# Redesigning a nanobody against an Rhs protein, one edit at a time

The target is the type IV secretion protein Rhs from *Sorangium cellulosum*.

Target sequence: MCRTRPSIDIHGVYRYDVELALDDPASLRGREIWKSRATLVFVVNGEETAVHGMVAELSQAQQLGRSGVSLHFALVPRVWDMTRAPARGTFLNRTVPDIIAQKLQAAGFVEGDDFVLHLSREHQPRERLVQHDRSDFDFIQELCRSAGLSLSFAHGDGRDVLVISDISDTERAQGSRGP

Starting nanobody (VHH), with residues in both chains numbered sequentially: QVQLVESGGGSVQAGGSLRLSCAASGNTDSIYALGWFRQAPGKEREGVAALLVRHDLAYYADSVKGRFTVSLDNAKNTVYLQMNSLKPEDTALYYCAARVSKKGTIKDKETRYDYWGQGTQVTVSA

Structure prediction before any mutation:
């Protein structure tokens, strides 16, 4: 049995809470699936839709009156890992998109594959931007707000893709999907 | 080594519609974006629309928003430009272009596009 419940977490990213009933818990130790990539496939009116991400917040509980366990986890985007710890930094004479790309690349994300800068405007360098006691992802969200950039997710080629855009939702409706 | 062939151009009265096609061949897996540009007589070539192939994300020039739609048929490696509500000022030679570089803006310069078709003429009469 598999149950899912979609939501938006406190960091503003998609979250699918997943519950699985397992007959043999020893075969699926938490270490092997925690932070693993995963895909949820939904069938709506005979059409499949996939949500990609990673496994987070894994736990298990014994099912009452049964030999198996309930496995509980969240499916979240891979950038969720950038919400985990605060960081500090100072950025001088840098554009907002360049700082965002630098932060994502430092976390192992590849431009064009894992994240996309969907930008129509030239963004001017900012004299001084400071990250103080904000996680890298919270800082990216602050920068997006300050520069009029939207943040959303696309799904394709077996991966979740972070989309940073200065193009309106109306213009993007034909080429993007969110959770 | 990417080759691009446009088709679907022609003449139409104002208010009409046309659908341009751009078939890509060769090393199509390297393509990051497919774009449409146009050049009217005596004017500089301008970007019209673009599509980030892997992400199905589109960009449109202000002059064509709401009238033009870009789409992709992955099975045929073909990008389309559906042009509705055409105006005489849309008259131009339309080019398909392919970009392999993943960095930078979509709208930006034709210099970021590595491969170009020969163009197809669109003429819109009053």
């Amino acid at each position: 049995m598999c149950r899912t419940r979609p939501s938006i977490d406190i960091h503003g990213v998609y979250r699918y809470d997943v519950e699985l009933a397992l007959d043999d818990p020893a075969s699926l130790r938490g270490r092997e699936i925690w932070k693993s990539r995963a895909t949820l496939v939904f069938v709506v009116n005979g059409e499949e839709t996939a949500v990609h991400g990673m496994v987070a917040e894994l736990s298990q509980a014994q099912q009452l009156g049964r030999s198996g366990v309930s496995l509980h986890f969240a499916l979240v985007p891979r950038v969720w890992d950038m919400t985990r710890a605060p960081a500090r930094g100072t950025f001088l004479n840098r554009t907002v998109p360049d700082i965002i790309a630098q932060k994502l690349q430092a976390a192992g994300f590849v431009e064009g594959d894992d994240f996309v800068l969907h930008l129509s405007r030239e963004h001017q360098p900012r004299e001084r931007l400071v990250q103080h006691d904000r996680s890298d992802f919270d800082f990216i969200q602050e920068l997006c707000r300050s520069a009029g950039l939207s943040l959303s997710f696309a799904h394709g080629d077996g991966r979740d893709v972070l989309v940073i855009s200065d193009i309106s939702d109306t213009e993007r409706a034909q080429g993007s999907r969110g959770p | 080594q990417v080759q691009l062939v446009e088709s679907g151009g022609g003449s139409v009265q104002a208010g009409g519609s046309l659908r341009l096609s751009c078939a890509a061949s060769g090393n199509t897996d390297s393509i990051y974006a497919l774009g449409w540009f146009r050049q009217a007589p005596g004017k500089e070539r301008e970007g019209v629309a673009a599509l980030l192939v892997r992400h199905d994300l589109a960009y449109y020039a202000d002059s064509v928003k709401g009238r033009f739609t870009v789409s992709l048929d992955n099975a045929k490696n073909t990008v389309y430009l559906q042009m509705n509500s055409l105006k005489p000022e849309d008259t131009a030679l339309y080019y398909c272009a392919a970009r392999v570089s993943k960095k930078g803006t979509i709208k930006d310069k034709e210099t970021r596009y590595d491969y170009w078709g020969q163009g197809t003429q669109v003429t819109v009469s009053a």

Nothing here has been tested at the bench: the structures and every effect on binding are a model's predictions.

## 1. Lys107→Leu

The first mutant replaces Lys107, in CDR3, with leucine, and it is predicted to boost binding. The lysine packs against the target's Ser120. With leucine there, the binder's backbone at 107 pairs with the target's backbone at Leu119. Nearby, the binder's Leu52 gains a contact with His118, while Ile106 moves off His118 and onto Ser120 and Arg121; Thr105 loses Leu119. Perhaps an uncharged, nonpolar side chain simply suits this stretch better than a charged one. Lys107→Leu joins the incumbent.

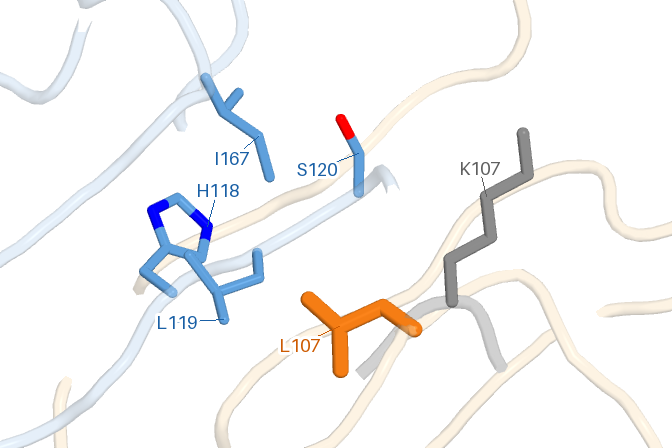
Close-up of Lys107→Leu, with the old side chain in gray, the new one in orange and target residues His118, Leu119, Ser120 and Ile167 in blue. The close-ups each come from a single predicted structure, whose polar contacts are dashed; the description keeps to bonds found in a majority of the models.

## 2. Leu107→Phe

This edit puts phenylalanine at the position just changed. The mutant is predicted to diminish binding. The backbone pairing with the target's Leu119 disappears, and the new ring packs on His118 instead, where the binder's Leu52 loses its own contact. Phenylalanine is as greasy as leucine but bulkier, so size is the likelier problem. The incumbent keeps Leu107.

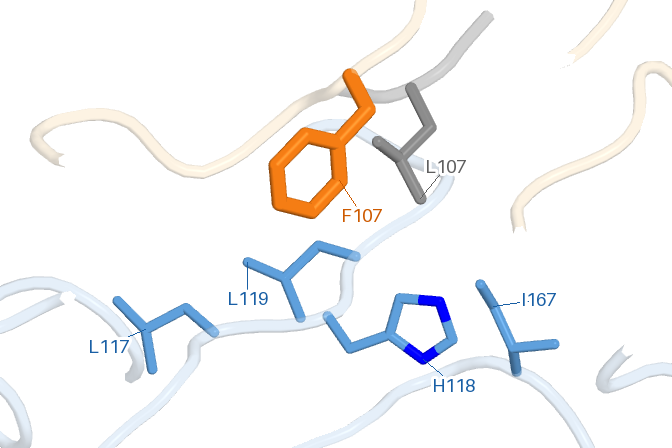
Close-up of Leu107→Phe beside target residues Leu117, His118, Leu119 and Ile167.

## 3. Asp56→Pro

In CDR2, Asp56 becomes proline, and the edit is predicted to diminish binding severely. In the incumbent the aspartate makes only marginal contact with the target's Ala173 and Gln174, so little is there to lose. Even so, the model can no longer place the mutant on the target with any confidence. Proline's rigid backbone may not suit this loop, though the contacts alone don't show it. Asp56 stays.

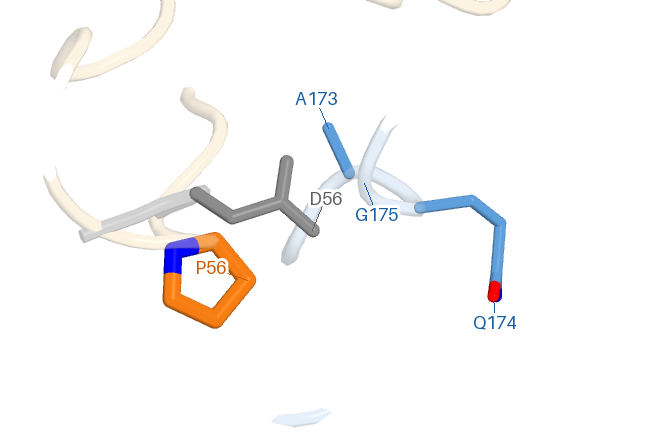
Close-up of Asp56→Pro, laid onto the earlier design's pose, near target residues Ala173, Gln174 and Gly175.

## 4. His55→Arg

One position earlier in CDR2, His55 is exchanged for arginine. Binding is predicted to diminish greatly. The histidine side chain hydrogen-bonds to the target's backbone at Gly112 and packs on Val116 and Val161. With arginine, no trustworthy arrangement of the complex emerges. A long, charged side chain is probably a poor match for the two valines. The incumbent is unchanged.

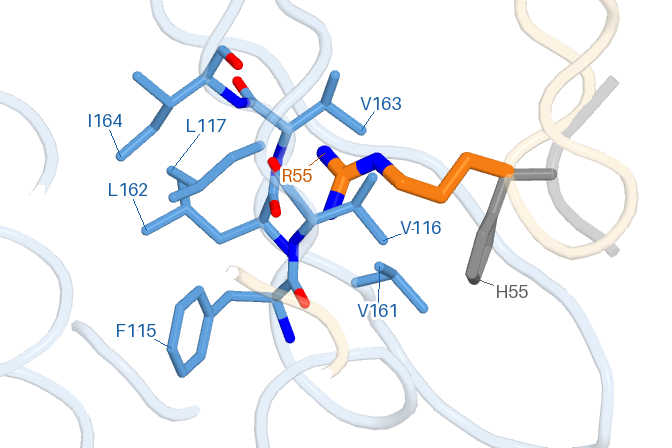
Close-up of His55→Arg, laid onto the earlier design's pose, with target residues Val116, Val161 and Val163 among those drawn.

## 5. Gly104→His

Here Gly104, in CDR3, becomes histidine, and the mutant is predicted to boost binding. The glycine offers one contact, a hydrogen bond from its backbone to the target's Glu111. The histidine keeps that bond and adds a side chain that packs on Pro97, Glu111, Leu117 and Leu119 while hydrogen-bonding to Asp98 and Glu111. The binder's Leu52 loses His118 along the way. A ring that is both aromatic and polar plausibly suits a pocket that mixes greasy and acidic residues. The incumbent now carries His104 as well as Leu107.

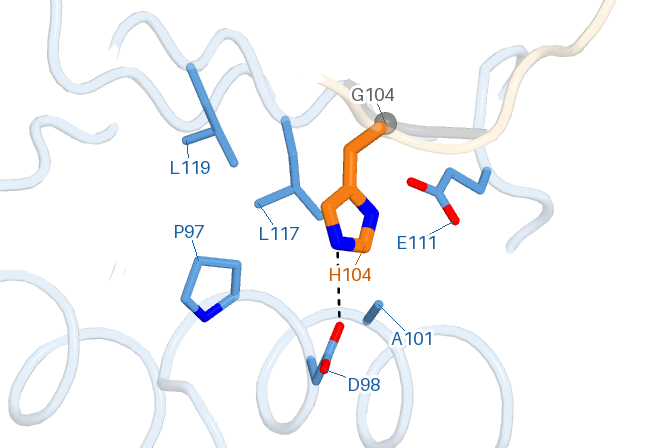
Close-up of Gly104→His among target residues Pro97, Asp98, Glu111, Leu117 and Leu119.

## 6. His104→Phe

The new histidine is swapped for phenylalanine, which is predicted to diminish binding drastically. Phenylalanine keeps an aromatic ring but cannot make the side-chain hydrogen bonds that histidine forms with the target's Asp98 and Glu111. The model finds no convincing placement for this mutant. The likely lesson is that a ring alone is not enough beside two acids. His104 remains in the incumbent.

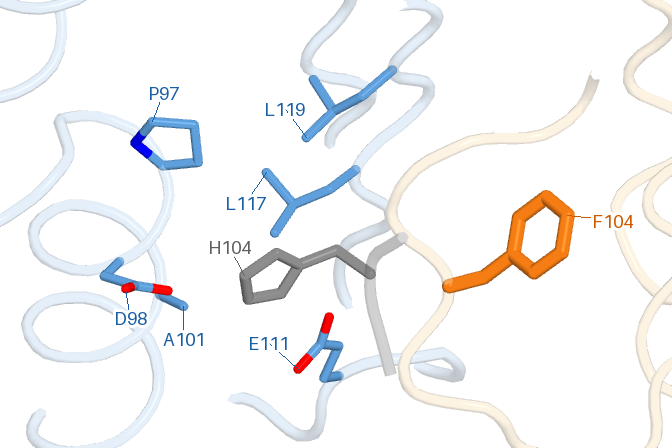
Close-up of His104→Phe with target residues Pro97, Asp98, Glu111, Leu117 and Leu119.

## 7. Ala58→Asp

Ala58, in CDR2, becomes aspartate, and predicted binding barely moves. Before and after, the contact is the same: a hydrogen bond from the binder's backbone at 58 to the target's His118. Because the side chain takes no part in it, a change from small and neutral to charged probably costs little. The incumbent keeps alanine.

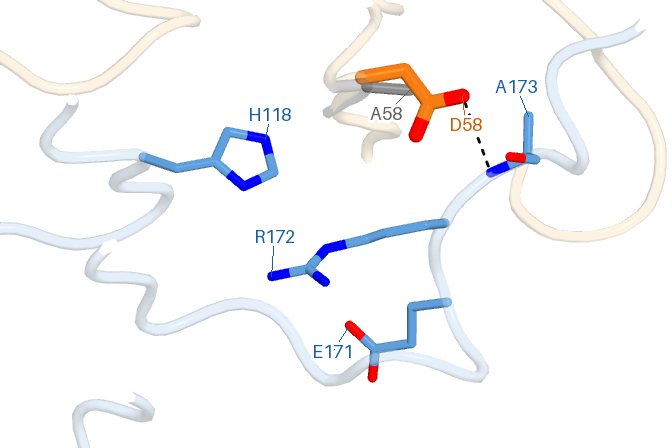
Close-up of Ala58→Asp near target residues His118, Glu171, Arg172 and Ala173.

## 8. His55→Phe

Position 55 is tried again, this time with phenylalanine, and the mutant is predicted to bind about as well as the incumbent. The side-chain hydrogen bond to the target's backbone at Gly112 is gone, but the new ring packs on Gly112 and retains Val116 and Val161. Aromatic packing may make up for the lost bond, which would also fit the poor showing of arginine here. His55 stays in place.

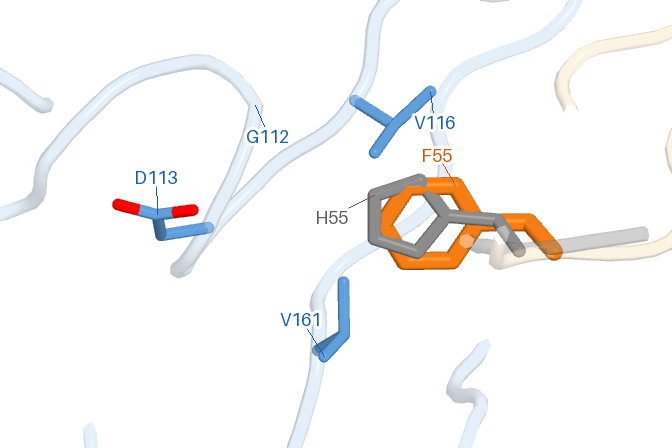
Close-up of His55→Phe against target residues Gly112, Asp113, Val116 and Val161.

## 9. Asp56→Gly

Asp56 is cut back to glycine, with no real change in predicted binding. In the current incumbent, the aspartate packs on the target's Gly175, and its side chain hydrogen-bonds to the backbone of Ser176. Glycine has no side chain to do either, and no lasting contact remains. Those interactions therefore seem to contribute little. Asp56 is retained.

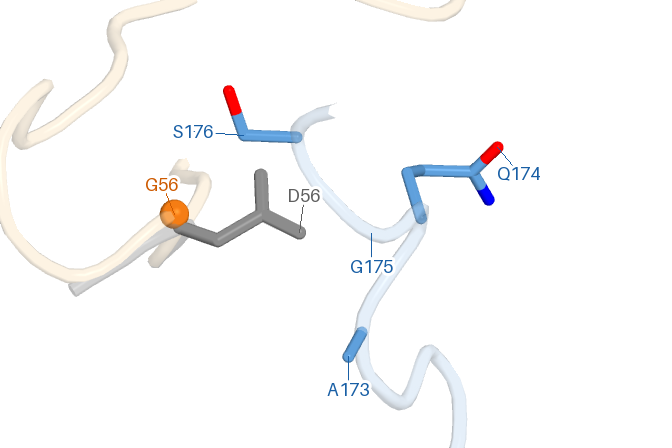
Close-up of Asp56→Gly beside target residues Ala173, Gln174, Gly175 and Ser176.

## 10. Asp56→Asn

Asparagine, aspartate's neutral near-twin, goes in at 56, and the mutant is predicted to be on a par with the incumbent. The contacts with Gly175 and Ser176 give way to packing on the target's Ala173. Losing the negative charge appears to matter as little as losing the whole side chain. The incumbent stands.

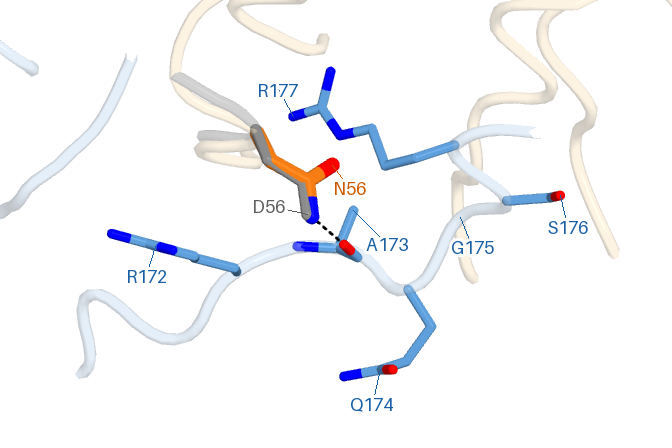
Close-up of Asp56→Asn with target residues Ala173, Gln174, Gly175 and Ser176 among those drawn.

## 11. Asp56→Glu

Glutamate keeps the charge at 56 and lengthens the side chain; predicted binding stays level. Like glycine, it ends up without a stable contact, giving up both Gly175 and the bond to the target's backbone at Ser176. Charge alone evidently does not preserve those contacts, and the model does not penalize their loss. Asp56 stays.

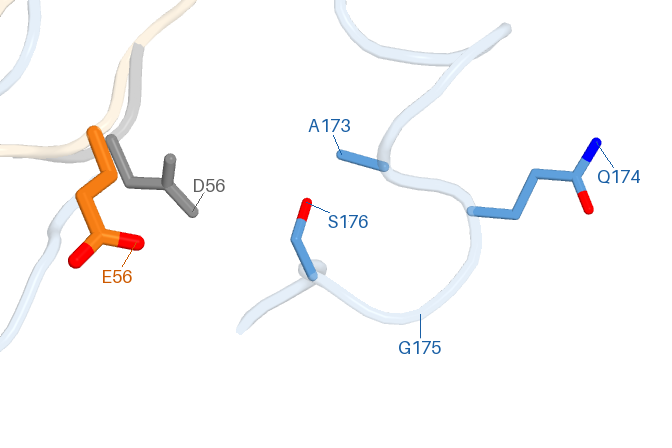
Close-up of Asp56→Glu near target residues Ala173, Gln174, Gly175 and Ser176.

## 12. His104→Ile

Back in CDR3, His104 becomes isoleucine, and binding is predicted to diminish sharply. Isoleucine could in principle sit against the target's Pro97, Leu117 and Leu119, but it has no polar group to offer Asp98 or Glu111. Again the model reaches no believable pose. Along with the phenylalanine result, this suggests that a purely greasy side chain does not suit the site. The incumbent keeps His104.

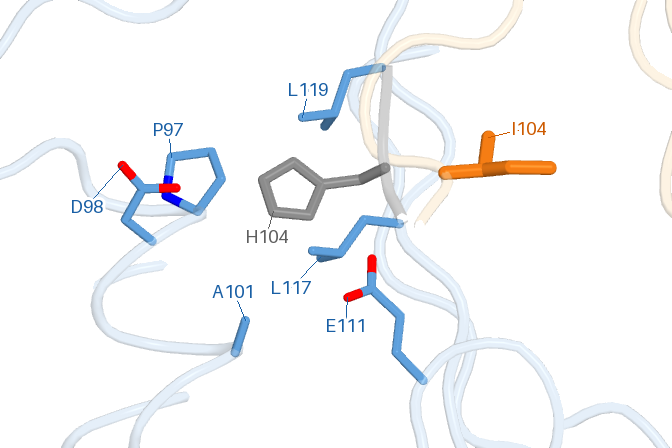
Close-up of His104→Ile with target residues Pro97, Asp98, Glu111, Leu117 and Leu119.

## 13. Lys102→Gly

Lys102, at the start of the CDR3 contact region, becomes glycine, and predicted binding is essentially unaltered. The lysine packs on the target's Gly112 and forms a salt bridge with Asp113; the glycine only grazes Glu111. Elsewhere, the binder's Leu52 picks up His118, Arg54 bonds to the backbone of Gly112, and Leu107 packs on Leu119. These gains may offset the lost salt bridge. Lys102 is kept.

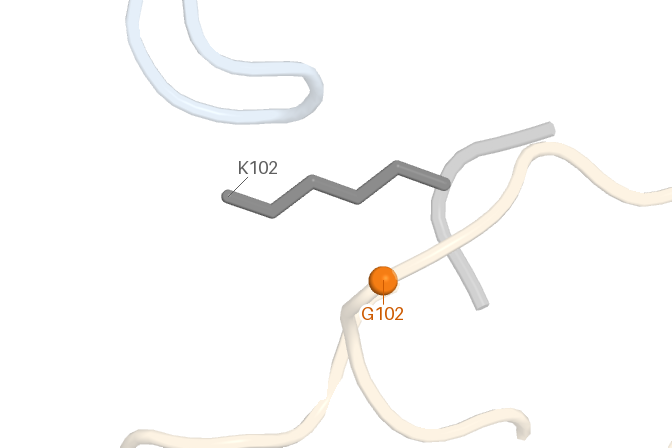
Close-up of Lys102→Gly, with the old binder laid onto the new pose and no target residue close enough to be drawn.

## 14. Ile106→Val

Ile106, also in CDR3, is trimmed to valine, with predicted binding holding steady. The isoleucine packs on the target's Leu119, Ser120, Arg121 and Glu122; the valine keeps all but Leu119. The two side chains are alike in character and differ by one carbon, so a small effect is unsurprising. The incumbent retains isoleucine.

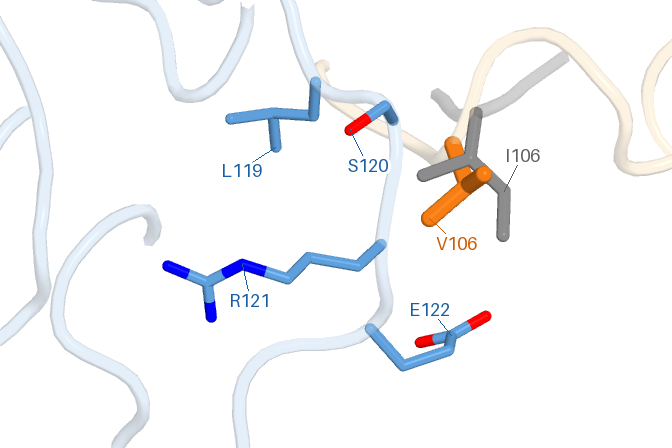
Close-up of Ile106→Val against target residues Leu119, Ser120, Arg121 and Glu122.

## 15. Leu57→Met

In CDR2, Leu57 gives way to methionine, a mutant predicted to diminish binding. The leucine packs on the target's His118 and Val163, whereas the methionine holds only Val163. The binder's Ile106 also loses Leu119. Methionine is nonpolar too, but longer and more flexible, and may fill this spot less well. Leu57 stays.

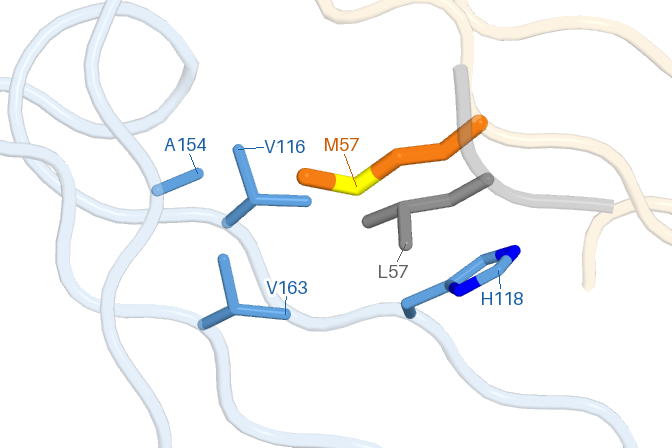
Close-up of Leu57→Met near target residues Val116, His118, Ala154 and Val163.

## 16. Asp108→Asn

Asp108, next to Leu107 in CDR3, becomes asparagine, and the edit is predicted to boost binding. The aspartate has no steady partner on the target; the asparagine side chain hydrogen-bonds to the backbone of Ser120. The binder's Leu52 regains His118 and His104 adds packing on Asp98, though Ile106 lets go of Leu119. Since the two side chains are nearly the same size, the removal of a negative charge is the likeliest cause. The incumbent now holds Leu107, His104 and Asn108.

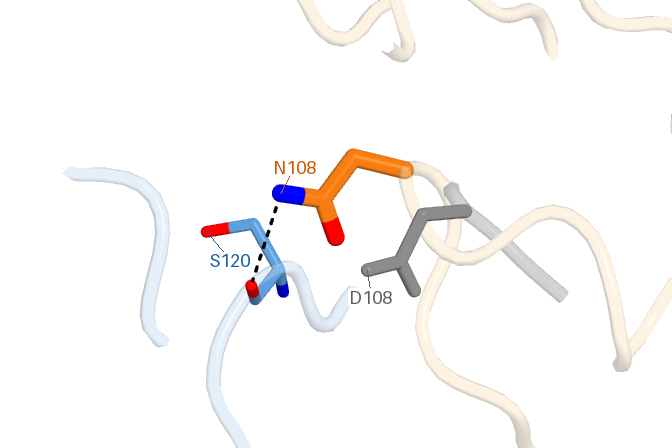
Close-up of Asp108→Asn and target residue Ser120.

## 17. Asp56→Tyr

Tyrosine takes its turn at 56, and the mutant is predicted to match the incumbent. There, Asp56 packs on the target's Ser176 and hydrogen-bonds to it through the backbone. Tyrosine gives up the bond but packs on Ser176 and Arg177. Two other binder residues gain partners: Arg54 a salt bridge with Asp157, and Tyr60 packing on Glu171. Even so, the extra contacts bring no predicted benefit, and the contacts don't explain why. Asp56 remains.

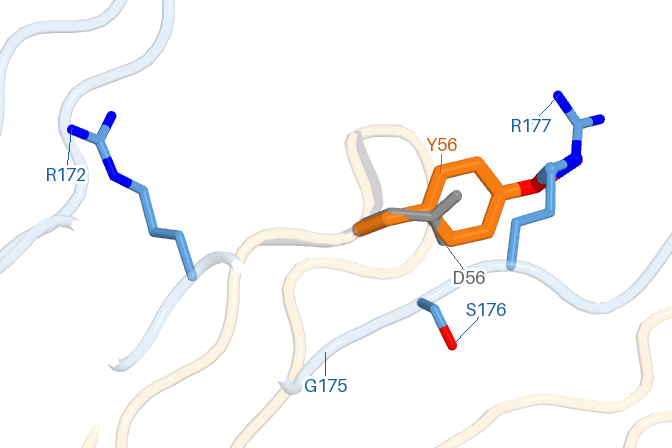
Close-up of Asp56→Tyr with target residues Arg172, Gly175, Ser176 and Arg177.

## The best design

The best design is the incumbent left after the last mutant: the starting nanobody with Lys107→Leu/Gly104→His/Asp108→Asn. It is predicted to bind far better than the start.

Final sequence: QVQLVESGGGSVQAGGSLRLSCAASGNTDSIYALGWFRQAPGKEREGVAALLVRHDLAYYADSVKGRFTVSLDNAKNTVYLQMNSLKPEDTALYYCAARVSKKHTILNKETRYDYWGQGTQVTVSA

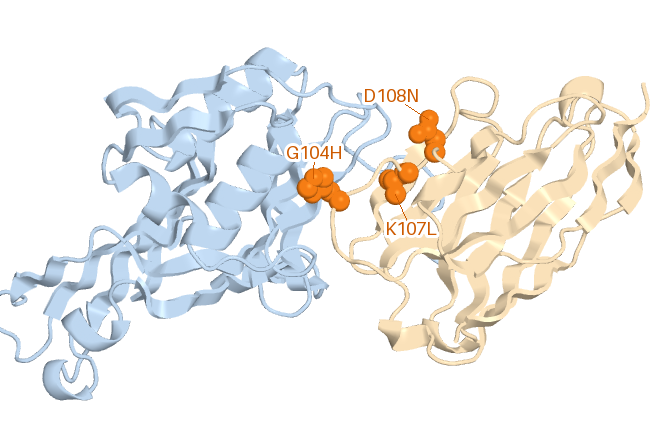
The whole final complex, with the target in pale blue, the binder in pale orange and the side chains that differ from the start as orange spheres.

## What this target wants from a binder

The predictions favor a CDR3 that reaches the target's Asp98 and Glu111 with a side chain both aromatic and polar. Histidine at 104 does this; phenylalanine and isoleucine both fail badly there. At 107 they favor leucine, over charged lysine and bulkier phenylalanine alike. At 108 they favor neutral asparagine, which reaches the backbone of Ser120, over aspartate.

In CDR2, position 55 meets Val116 and Val161 and accepts histidine or phenylalanine, but arginine is best avoided. Position 57 favors leucine over methionine against His118 and Val163. Position 56 tolerates glycine, asparagine, glutamate and tyrosine, but not proline.

Some contacts look expendable: Lys102 can become glycine, Ile106 can become valine, and Ala58, which bonds through its backbone, can become aspartate, all with little predicted change. Others remain untested. In the final model, Arg54 pairs with the target's Asp113, and Lys109 and Arg112 pair with Glu122, so keeping those positive charges is a sensible default rather than a demonstrated need.